# Minibinder design against ribosomal protein S18-alanine N-acetyltransferase

The target is ribosomal protein S18-alanine N-acetyltransferase from Candidatus Colimorpha enterica.

Target sequence: MERRADGITVVPLEHSRIGEIAAIEALCFSDPWSEASFFSAAENGMYSFYAAIDPVTGRVCGYGGMFTVCDSAEIATVAVLPEYRGRGIGLMIMNFLITDAEKRGAEAVHLEVRESNLPAIALYEKCGFTKDGRRKGYYRFPKEDAVLMTKHMTSLPL

Starting binder: QEISEEDLERIRKAAVRILARYPEDEQEEVKKKQLKYFKENGFPEEDLAHDLEELIEEYRKKR

The two are predicted to dock like this:
């Protein structure tokens, strides 16, 4: 068992924290989800969200969300506040999402990431994702290609 | 229970992104499976393939 986050806990997203999530999203992304969009998705049973909470401040320091349909899932977003990076929090969030995907019966989990976001790519590779494509000019402001990554859920030891 | 049009569009786009990951010769089967999943989970179904090429292009413009 490994808890690298020094007391940081990851929990299912509570609606009372959606404002904090939306604020972090706006800081981290050039085309952020709105607070209304997070609220709508959180009420949708096909989405799952988890928040990382710093017990010292009581505030959200990271979060992740996932969409599931049939036997596939897609990571919708993963963010960790800059001052909290490098502490294993992103990995904790990803592990909760992957466990959730497994419980939902997903056979594969997909994501897109800016090709310049080497820390995120490294995190995803640590989680068992591999690069399986590229989308030219996928991101804007600045324009940038996406790396497409997939984790195949090879799951049960039987 | 009641799903906004914004939610439906987000779901459609996510489903299209997933669909686009499959080889072209498997995509029609996957689409049928996704539509069945929507029905079984009480969501209004949409024709995911009625404009697949256009949705893929729109997908390239996002985030």
């Amino acid at each position: 068992m490994e808890r690298r986050a020094d007391g940081i806990t990851v929990v299912p997203l509570e609606h009372s924290r959606i404002g904090e999530i939306a604020a972090i999203e706006a800081l981290c992304f050039s085309d952020p989800w709105s607070e209304a969009s997070f609220f709508s998705a959180a009420e949708n049973g096909m989405y799952s969200f988890y928040a990382a909470i710093d017990p010292v401040t009581g505030r959200v320091c990271g979060y992740g969300g996932m969409f599931t349909v049939c036997d596939s899932a897609e990571i919708a977003t993963v963010a960790v506040l800059p001052e909290y990076r490098g502490r294993g929090i992103g990995l904790m969030i990803m592990n909760f999402l992957i466990t959730d995907a497994e419980k939902r019966g997903a056979e594969a989990v997909h994501l897109e990431v800016r090709e310049s976001n080497l820390p995120a790519i490294a995190l995803y590779e640590k989680c068992g994702f591999t690069k399986d494509g590229r989308r030219k000019g996928y991101y804007r402001f600045p324009k940038e290609d996406a790396v497409l990554m997939t984790k195949h859920m090879t799951s049960l030891p039987l | 229970q009641e799903i906004s049009e914004e939610d439906l569009e987000r779901i459609r786009k996510a489903a299209v992104r997933i669909l686009a990951r499959y080889p072209e010769d498997e995509q029609e089967e996957v689409k049928k499976k996704q539509l069945k999943y929507f029905k079984e989970n009480g969501f209004p179904e949409e024709d995911l393939a009625h404009d697949l090429e256009e949705l893929i292009e729109e997908y390239r413009k996002k985030r």

All structures here are predictions, and every binding outcome is computed from them, not measured.

## 1. Ile11His

Ile11His greatly decreases predicted affinity, and the mutation is dropped. Ile11, in the binder's first helix, rests against the target's Met46 and Phe67. With histidine, the model cannot place the binder reliably. A polar ring probably suits this greasy patch poorly.

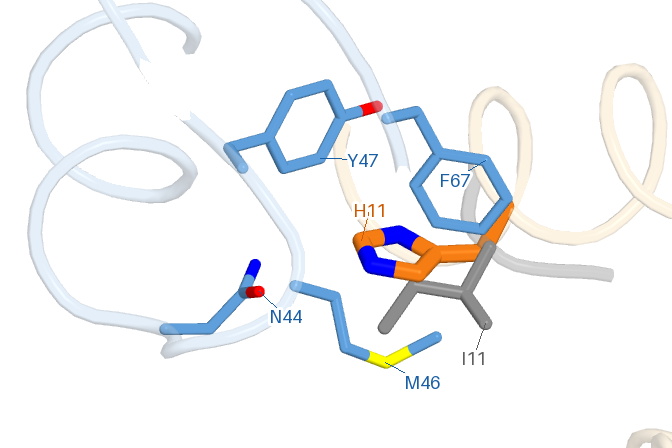
Ile11His near target Met46 and Phe67, with the old side chain gray, the new one orange and target residues blue. Only one of the repeated predictions is pictured each time, with dashes for its possible hydrogen bonds; only those that persist from model to model count as bonds in the text.

## 2. Asp7Glu and Arg10Glu

With Asp7Glu and Arg10Glu together, the modelled interface deteriorates sharply, so neither is kept. In the first helix, Asp7 touches target Ser40, while Arg10 lies against Trp33 and hydrogen-bonds to Ser37. The mutant has no dependable bound structure. Reversing the charge at position 10 is the more drastic change, but this pair cannot separate the effects.

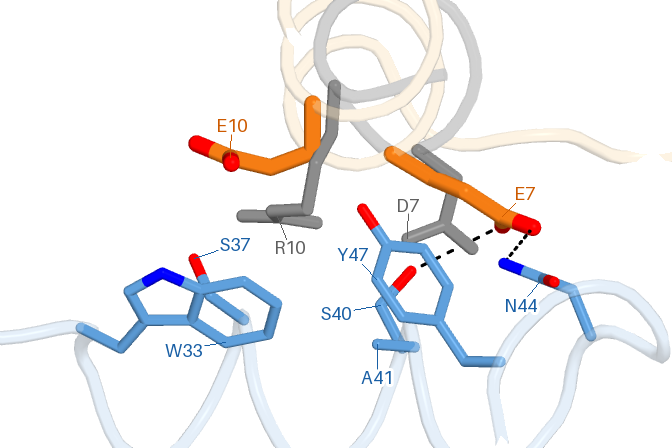
Asp7Glu and Arg10Glu near target Trp33, Ser37 and Ser40.

## 3. Arg10Asp

Arg10Asp is predicted to impair binding severely and is discarded. Again the binder finds no convincing placement, so an acid at position 10 is damaging by itself. Short, negative aspartate presumably cannot both cover the target's Trp33 ring and reach Ser37 as arginine does.

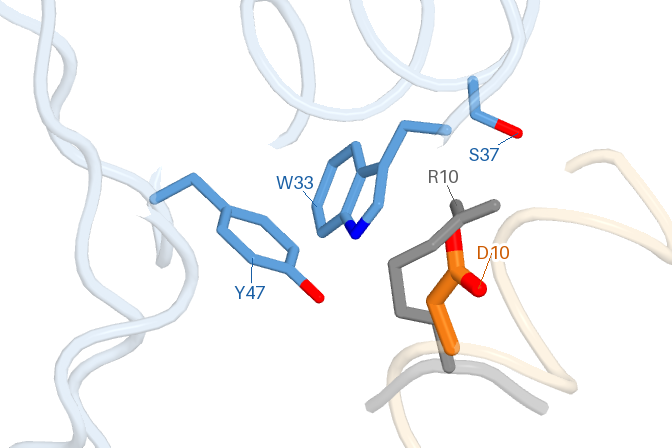
Arg10Asp beside target Trp33 and Ser37.

## 4. Gln34His

The Gln34His mutant is more likely to bind, by the model, and becomes the best design so far. Both side chains reach from the second helix to target Val69 and Cys70, but a flat ring may cover them better than a flexible amide. Elsewhere, binder Phe38 gains contact with Phe67, while Ile11 leaves Met46 and Ile18 leaves Ser72.

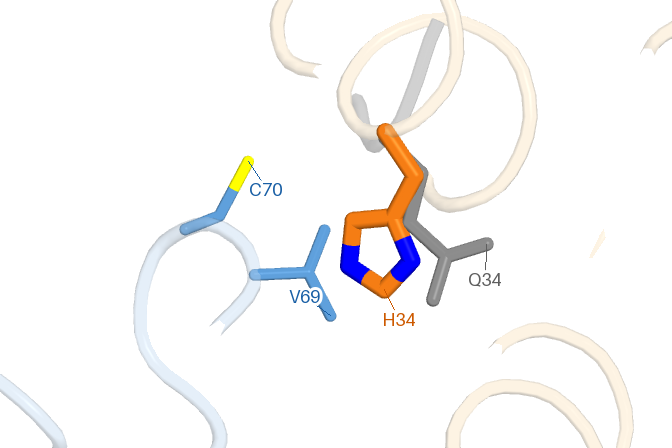
Gln34His beside target Val69 and Cys70.

## 5. Lys62Met

Predicted affinity increases with Lys62Met, which is carried forward. Lys62, in the fourth helix, only grazes target Arg135. Methionine settles against Arg135 and Tyr138, its backbone hydrogen-bonds to that of Lys136, and binder Tyr59 also reaches Tyr138. Removing a positive charge probably lets this helix approach the basic stretch more closely.

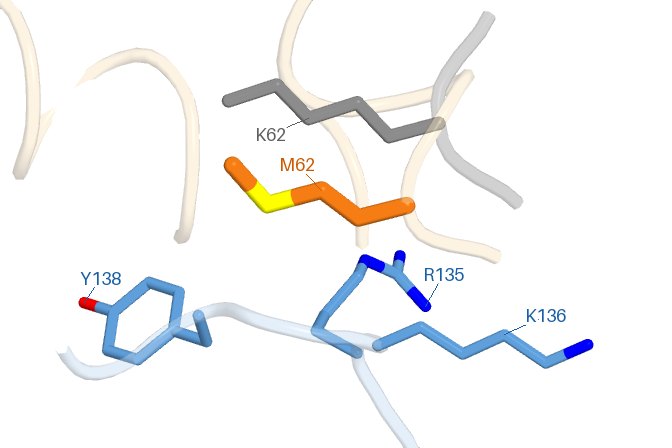
Lys62Met near target Arg135, Lys136 and Tyr138.

## 6. Arg21Phe

Arg21Phe makes the modelled interface deteriorate badly and is not retained. From the first helix, Arg21 forms salt bridges with target Glu112 and Asp132, and hydrogen-bonds to His110, Thr150 and the Leu111 backbone. It also leans on His110 and Leu148. Phenylalanine still touches His110, Asp132 and Leu148 but makes none of the polar bonds, suggesting that filling this acidic site is not enough.

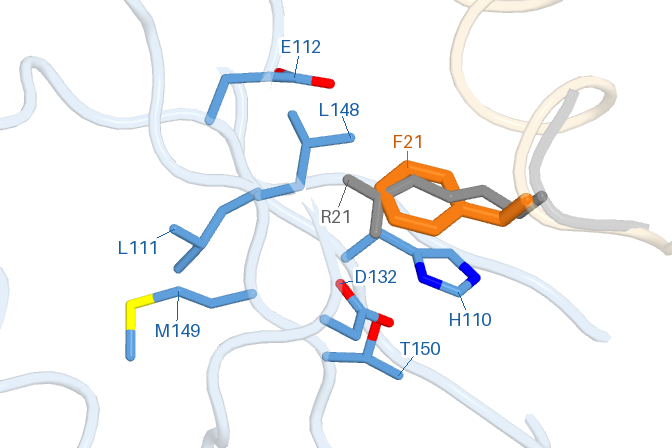
Arg21Phe among target His110, Glu112, Asp132, Leu148 and Thr150.

## 7. His34Phe

His34Phe leaves predicted affinity essentially unchanged, so histidine stays. Phenylalanine covers the same target residues, Val69 and Cys70. Binder Ile11 regains Met46, while Lys33 loses Cys70 and Phe38 loses Phe67. The tie suggests that histidine's advantage over glutamine comes from its ring shape more than its polar atoms.

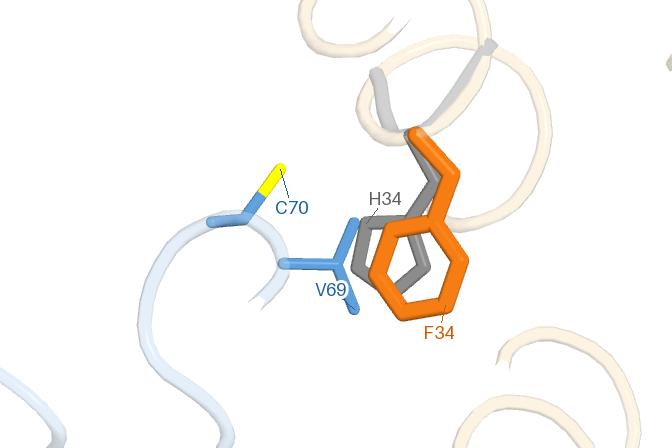
His34Phe beside target Val69 and Cys70.

## 8. Glu6Tyr and Ala14Met

Combining Glu6Tyr and Ala14Met greatly decreases predicted affinity, and both are dropped. Each adds contact from the first helix. Tyr6 presses on target Ser37, which glutamate only skims, and Met14 extends beyond alanine's partner, Phe67, to Glu74 and Ala76. However, binder Asp7 loses its hydrogen bond to Ser37. The added bulk may disturb how the helix sits, though neither mutation can be singled out.

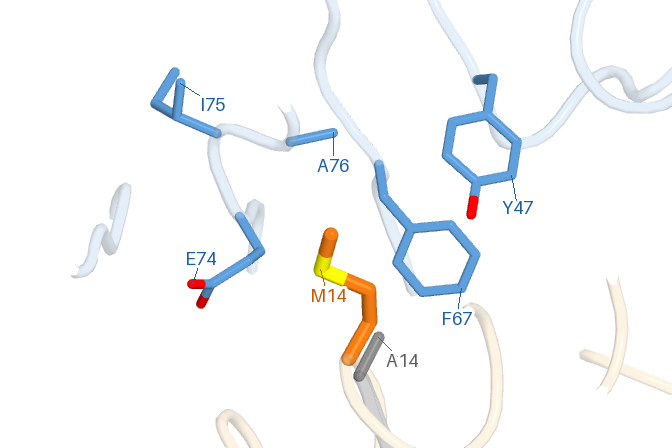
Ala14Met near target Phe67, Glu74 and Ala76.

## 9. Tyr22Pro and Tyr37Leu

The mutant carrying Tyr22Pro and Tyr37Leu is far less likely to bind, by the model, and is set aside. Tyr22, in a loop, hydrogen-bonds to target Asp71 and Ser72, while Tyr37, in the second helix, covers Met46, Val69 and Cys70. No reliable complex emerges for the mutant. Proline removes a hydroxyl and constrains the backbone, and leucine offers less surface, so either could be responsible.

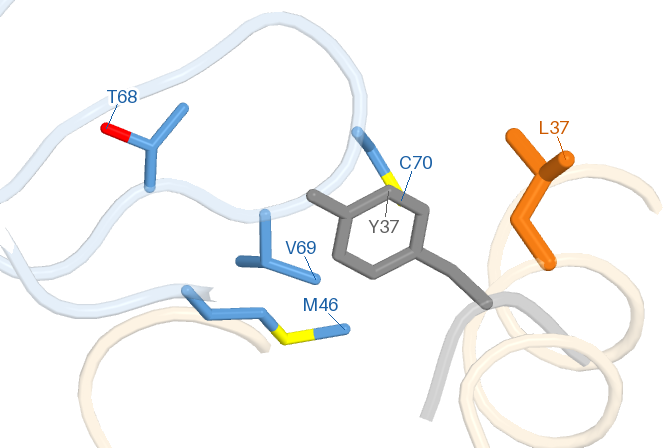
Tyr37Leu near target Met46, Val69 and Cys70.

## 10. Lys33His and Phe43Asn

Lys33His with Phe43Asn is predicted to impair binding heavily, and neither is adopted. Lys33, in the second helix, touches target Cys70 and forms a salt bridge with Asp71. Phe43 reaches from a loop to Asn44 and Met46. The mutant's placement is uncertain, perhaps because it gives up both a full positive charge and a hydrophobic ring.

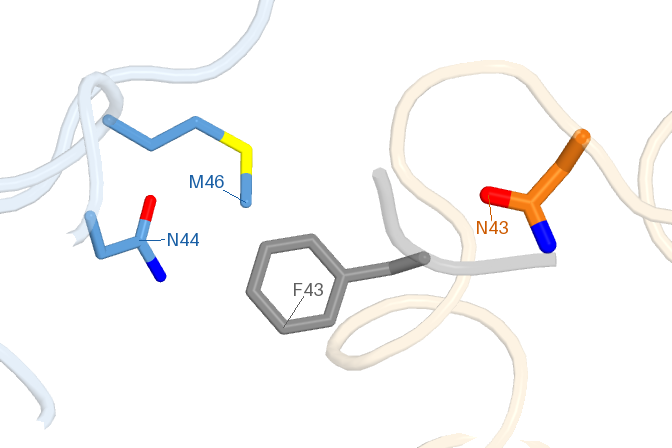
Phe43Asn near target Asn44 and Met46, with the mutant laid onto the earlier design's pose.

## 11. Ile3Met and Arg63Phe

The modelled interface deteriorates with Ile3Met and Arg63Phe, so the best design so far stands. Near the binder's N-terminus, Met3 brushes target Ser40, as isoleucine does, and also Asn44. At the C-terminus, Phe63 lies against Arg135, removing a close approach between like charges. But binder Met62 loses its Arg135 contact and its backbone bond to Lys136, and Tyr59 leaves Tyr138. Those losses may outweigh the gain, though the two mutations are not tested separately.

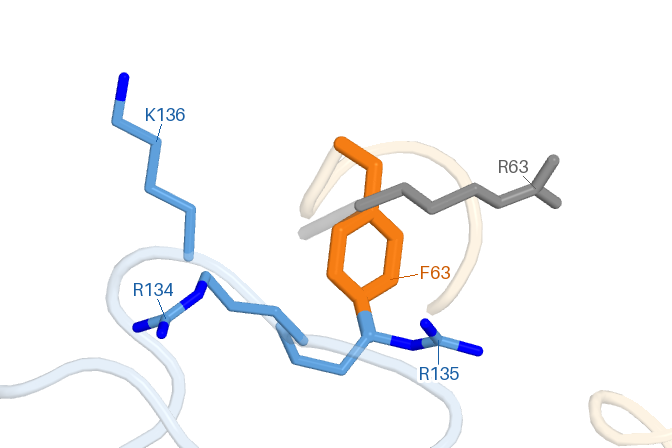
Arg63Phe near target Arg134, Arg135 and Lys136.

## 12. Phe43Asn

On its own, Phe43Asn decreases predicted affinity steeply and is discarded. Small, polar asparagine hardly reaches target Asn44 and Met46, and binder Asp7 loses its bond to Ser37. The ring's cover over Met46 therefore seems important. This mutation could account for much of the loss in mutant 10, leaving the effect of Lys33His unknown.

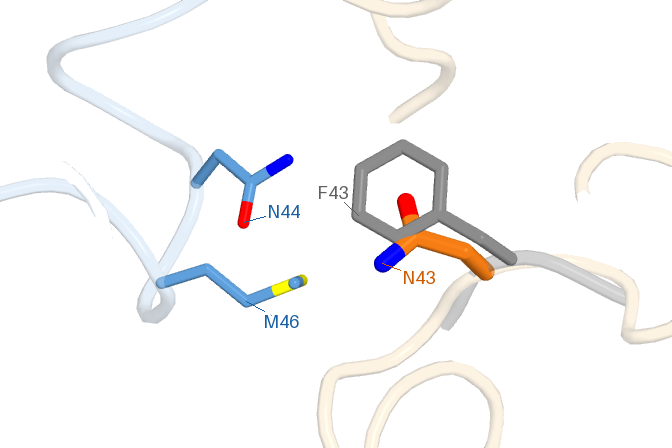
Phe43Asn beside target Asn44 and Met46.

## 13. Ile3Leu and Arg63Lys

Ile3Leu and Arg63Lys together are predicted to improve binding, and both join the best design so far. Leu3 makes only glancing contact with target Ser40 and Asn44. Lys63, though still positive, rests along Arg135 without the close charge encounter seen with arginine. Binder Gln1, Ile11 and Ile18 gain contacts, while Tyr37 and Asn41 leave Met46 and Asp7 loses its Ser37 bond. These mixed shifts do not reveal which mutation helps.

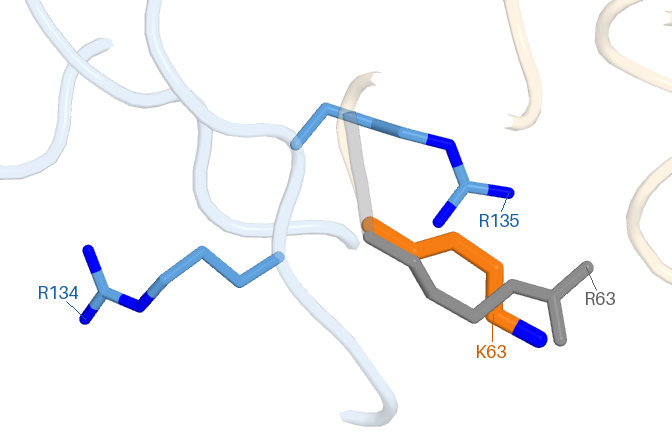
Arg63Lys near target Arg134 and Arg135.

## 14. Phe38Leu

Phe38Leu causes a large decrease in predicted affinity and is not kept. Phe38, in the second helix, spans target Met46, Phe67 and Val69, whereas leucine misses Phe67. Binder Tyr37 and Asn41 move onto Met46, but Gln1 and Phe43 leave Asn44, and Tyr59 loses a hydrogen bond to Arg135. The larger ring probably fills this hydrophobic patch better and steadies the binder's position.

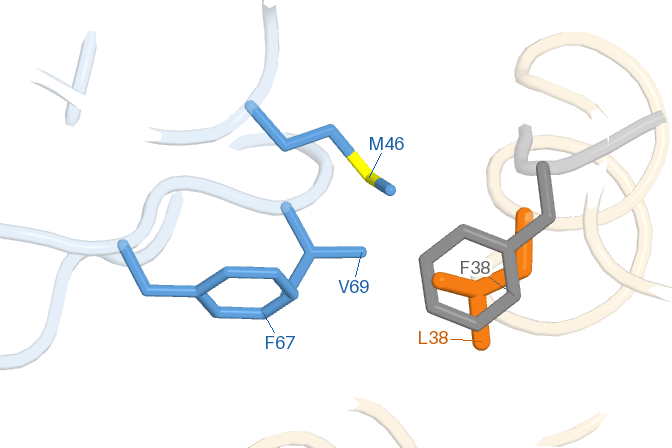
Phe38Leu near target Met46, Phe67 and Val69.

## 15. Asp7Tyr

With Asp7Tyr, the modelled interface holds about level, and aspartate remains. Asp7 hydrogen-bonds to target Ser40. Tyrosine spreads across Trp33, Ser37, Ser40, Ala41, Asn44 and Tyr47, with hydrogen bonds to Ser37, Asn44 and the Tyr47 backbone. Although binder Gln1 and Phe43 lose Asn44, the contacts do not clearly explain why so much added surface brings no gain.

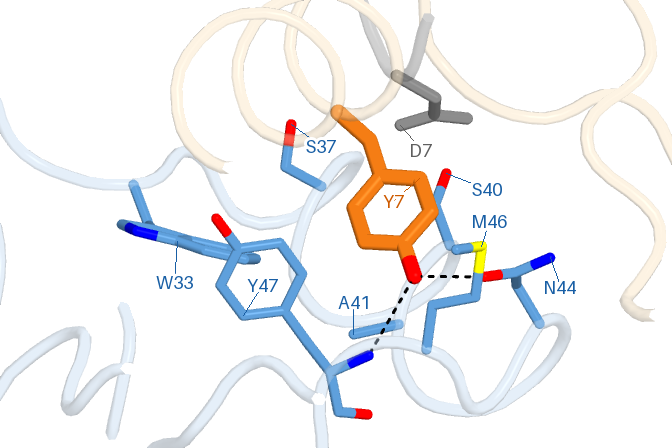
Asp7Tyr among target Trp33, Ser37, Ser40, Asn44 and Tyr47.

## 16. Ile11Met and Tyr22Leu

Ile11Met paired with Tyr22Leu makes the binder much less likely to bind, by the model, and both are dropped. The mutant cannot be positioned with confidence. Methionine is hydrophobic but may fit target Met46 and Phe67 less well than branched isoleucine, and leucine cannot make tyrosine's hydrogen bonds to Asp71 and Ser72. Both mutants that replace Tyr22 fare badly, but each carries another mutation.

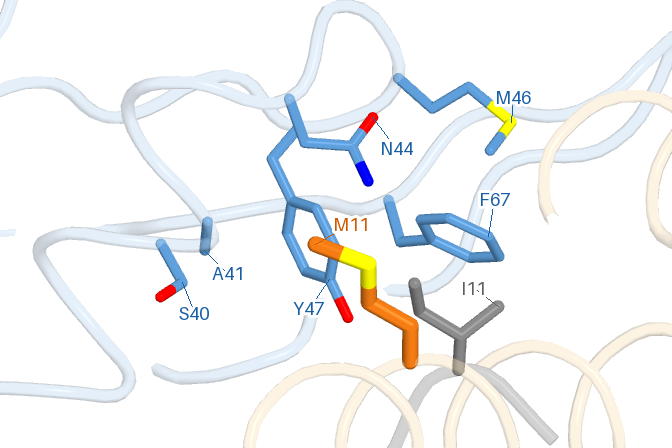
Ile11Met near target Met46, Tyr47 and Phe67.

## 17. Arg10Asn and Ala15Leu

Predicted affinity decreases with Arg10Asn and Ala15Leu, and neither is carried forward. Asn10 keeps arginine's contact with target Trp33. Leu15, further along the first helix, makes no lasting target contact, whereas alanine grazes Phe67. Binder Ile11 loses Met46 and Arg17 loses Tyr138, although Tyr59 gains hydrogen bonds. The cause is unresolved, but the milder loss hints that position 10 tolerates a neutral residue better than an acid.

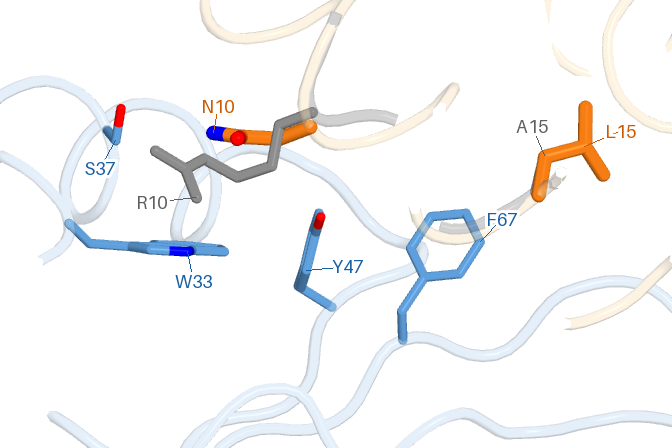
Arg10Asn and Ala15Leu near target Trp33 and Phe67.

## 18. Ser4Thr and Ala20Thr

The modelled interface improves with Ser4Thr and Ala20Thr, making this the best design so far. Position 4, near the N-terminus, has no consistent target contact with either residue. In the first helix, Thr20 hydrogen-bonds to target Arg135, which alanine scarcely reaches. Binder Arg17 also engages Arg135 and Ile18 gains His110, while Tyr22 loses its Ser72 bond. The new links to Arg135 are a plausible explanation, but neither mutation is tested alone.

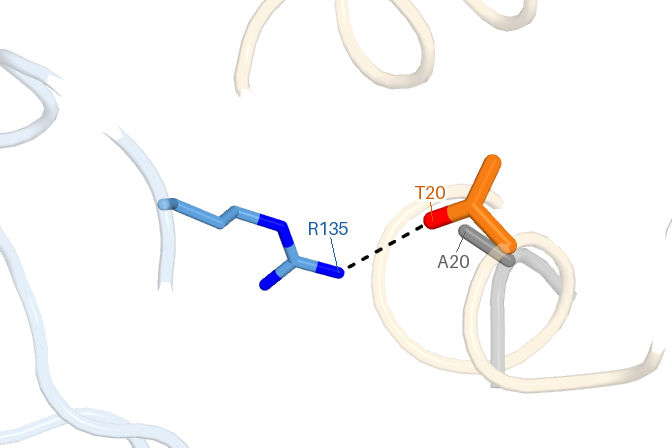
Ala20Thr beside target Arg135.

## 19. Arg21Lys

Arg21Lys is predicted to impair binding drastically, so arginine stays. Although the charge is preserved, the model finds no trustworthy complex. Lysine's single amino group probably cannot reproduce the network that arginine's broad guanidinium makes with target His110, Leu111, Glu112, Asp132 and Thr150. Taken with Arg21Phe, this suggests that the site needs both the charge and the geometry of arginine.

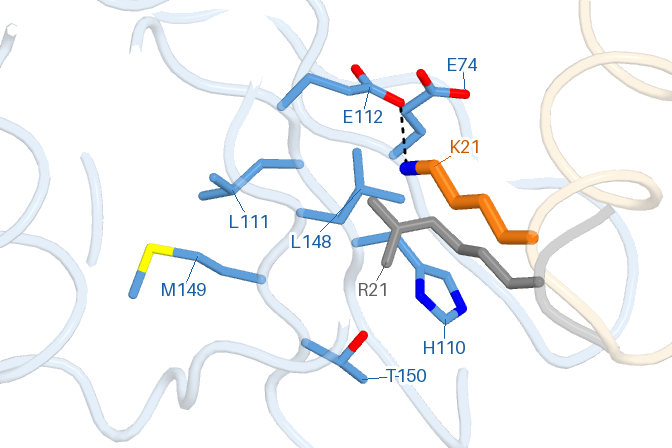
Arg21Lys among target His110, Leu111, Glu112 and Thr150.

## The final design

The best design overall is mutant 18, which carries Ile3Leu, Ser4Thr, Ala20Thr, Gln34His, Lys62Met and Arg63Lys. Its interface is modelled confidently, and its predicted binding is far better than that of the starting binder.

Final binder: QELTEEDLERIRKAAVRILTRYPEDEQEEVKKKHLKYFKENGFPEEDLAHDLEELIEEYRKMK

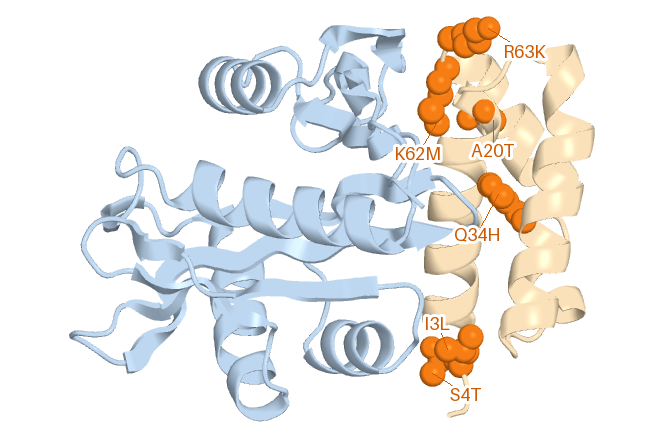
The final complex, with the target pale blue, the binder pale orange and side chains that differ from the start as orange spheres.

## What this target wants from a binder

The predictions favor arginine at binder position 21, bonded into the site around target Glu112 and Asp132. They also favor hydrophobic cover for the target's Met46, Phe67 and Val69, supplied by Ile11, Phe38 and Phe43, and a ring at position 34 over Val69 and Cys70. Arg10 suits target Trp33 and Ser37.

Along target Arg135 to Tyr138, the model prefers methionine to lysine at binder position 62. Thr20 may help there too. Small Ala14, Tyr22, Lys33 and Tyr37 are sensible to retain, although they are changed only in pairs. Binder Arg17, salt-bridged to Glu74 and Glu112, and Ile18, against Phe67, also contribute contacts but are untested.

The predictions argue against acids at position 10, histidine at 11, lysine or phenylalanine at 21, and shrinking the rings at 38 or 43. Extra contact alone, as with Asp7Tyr, does not ensure better predicted binding.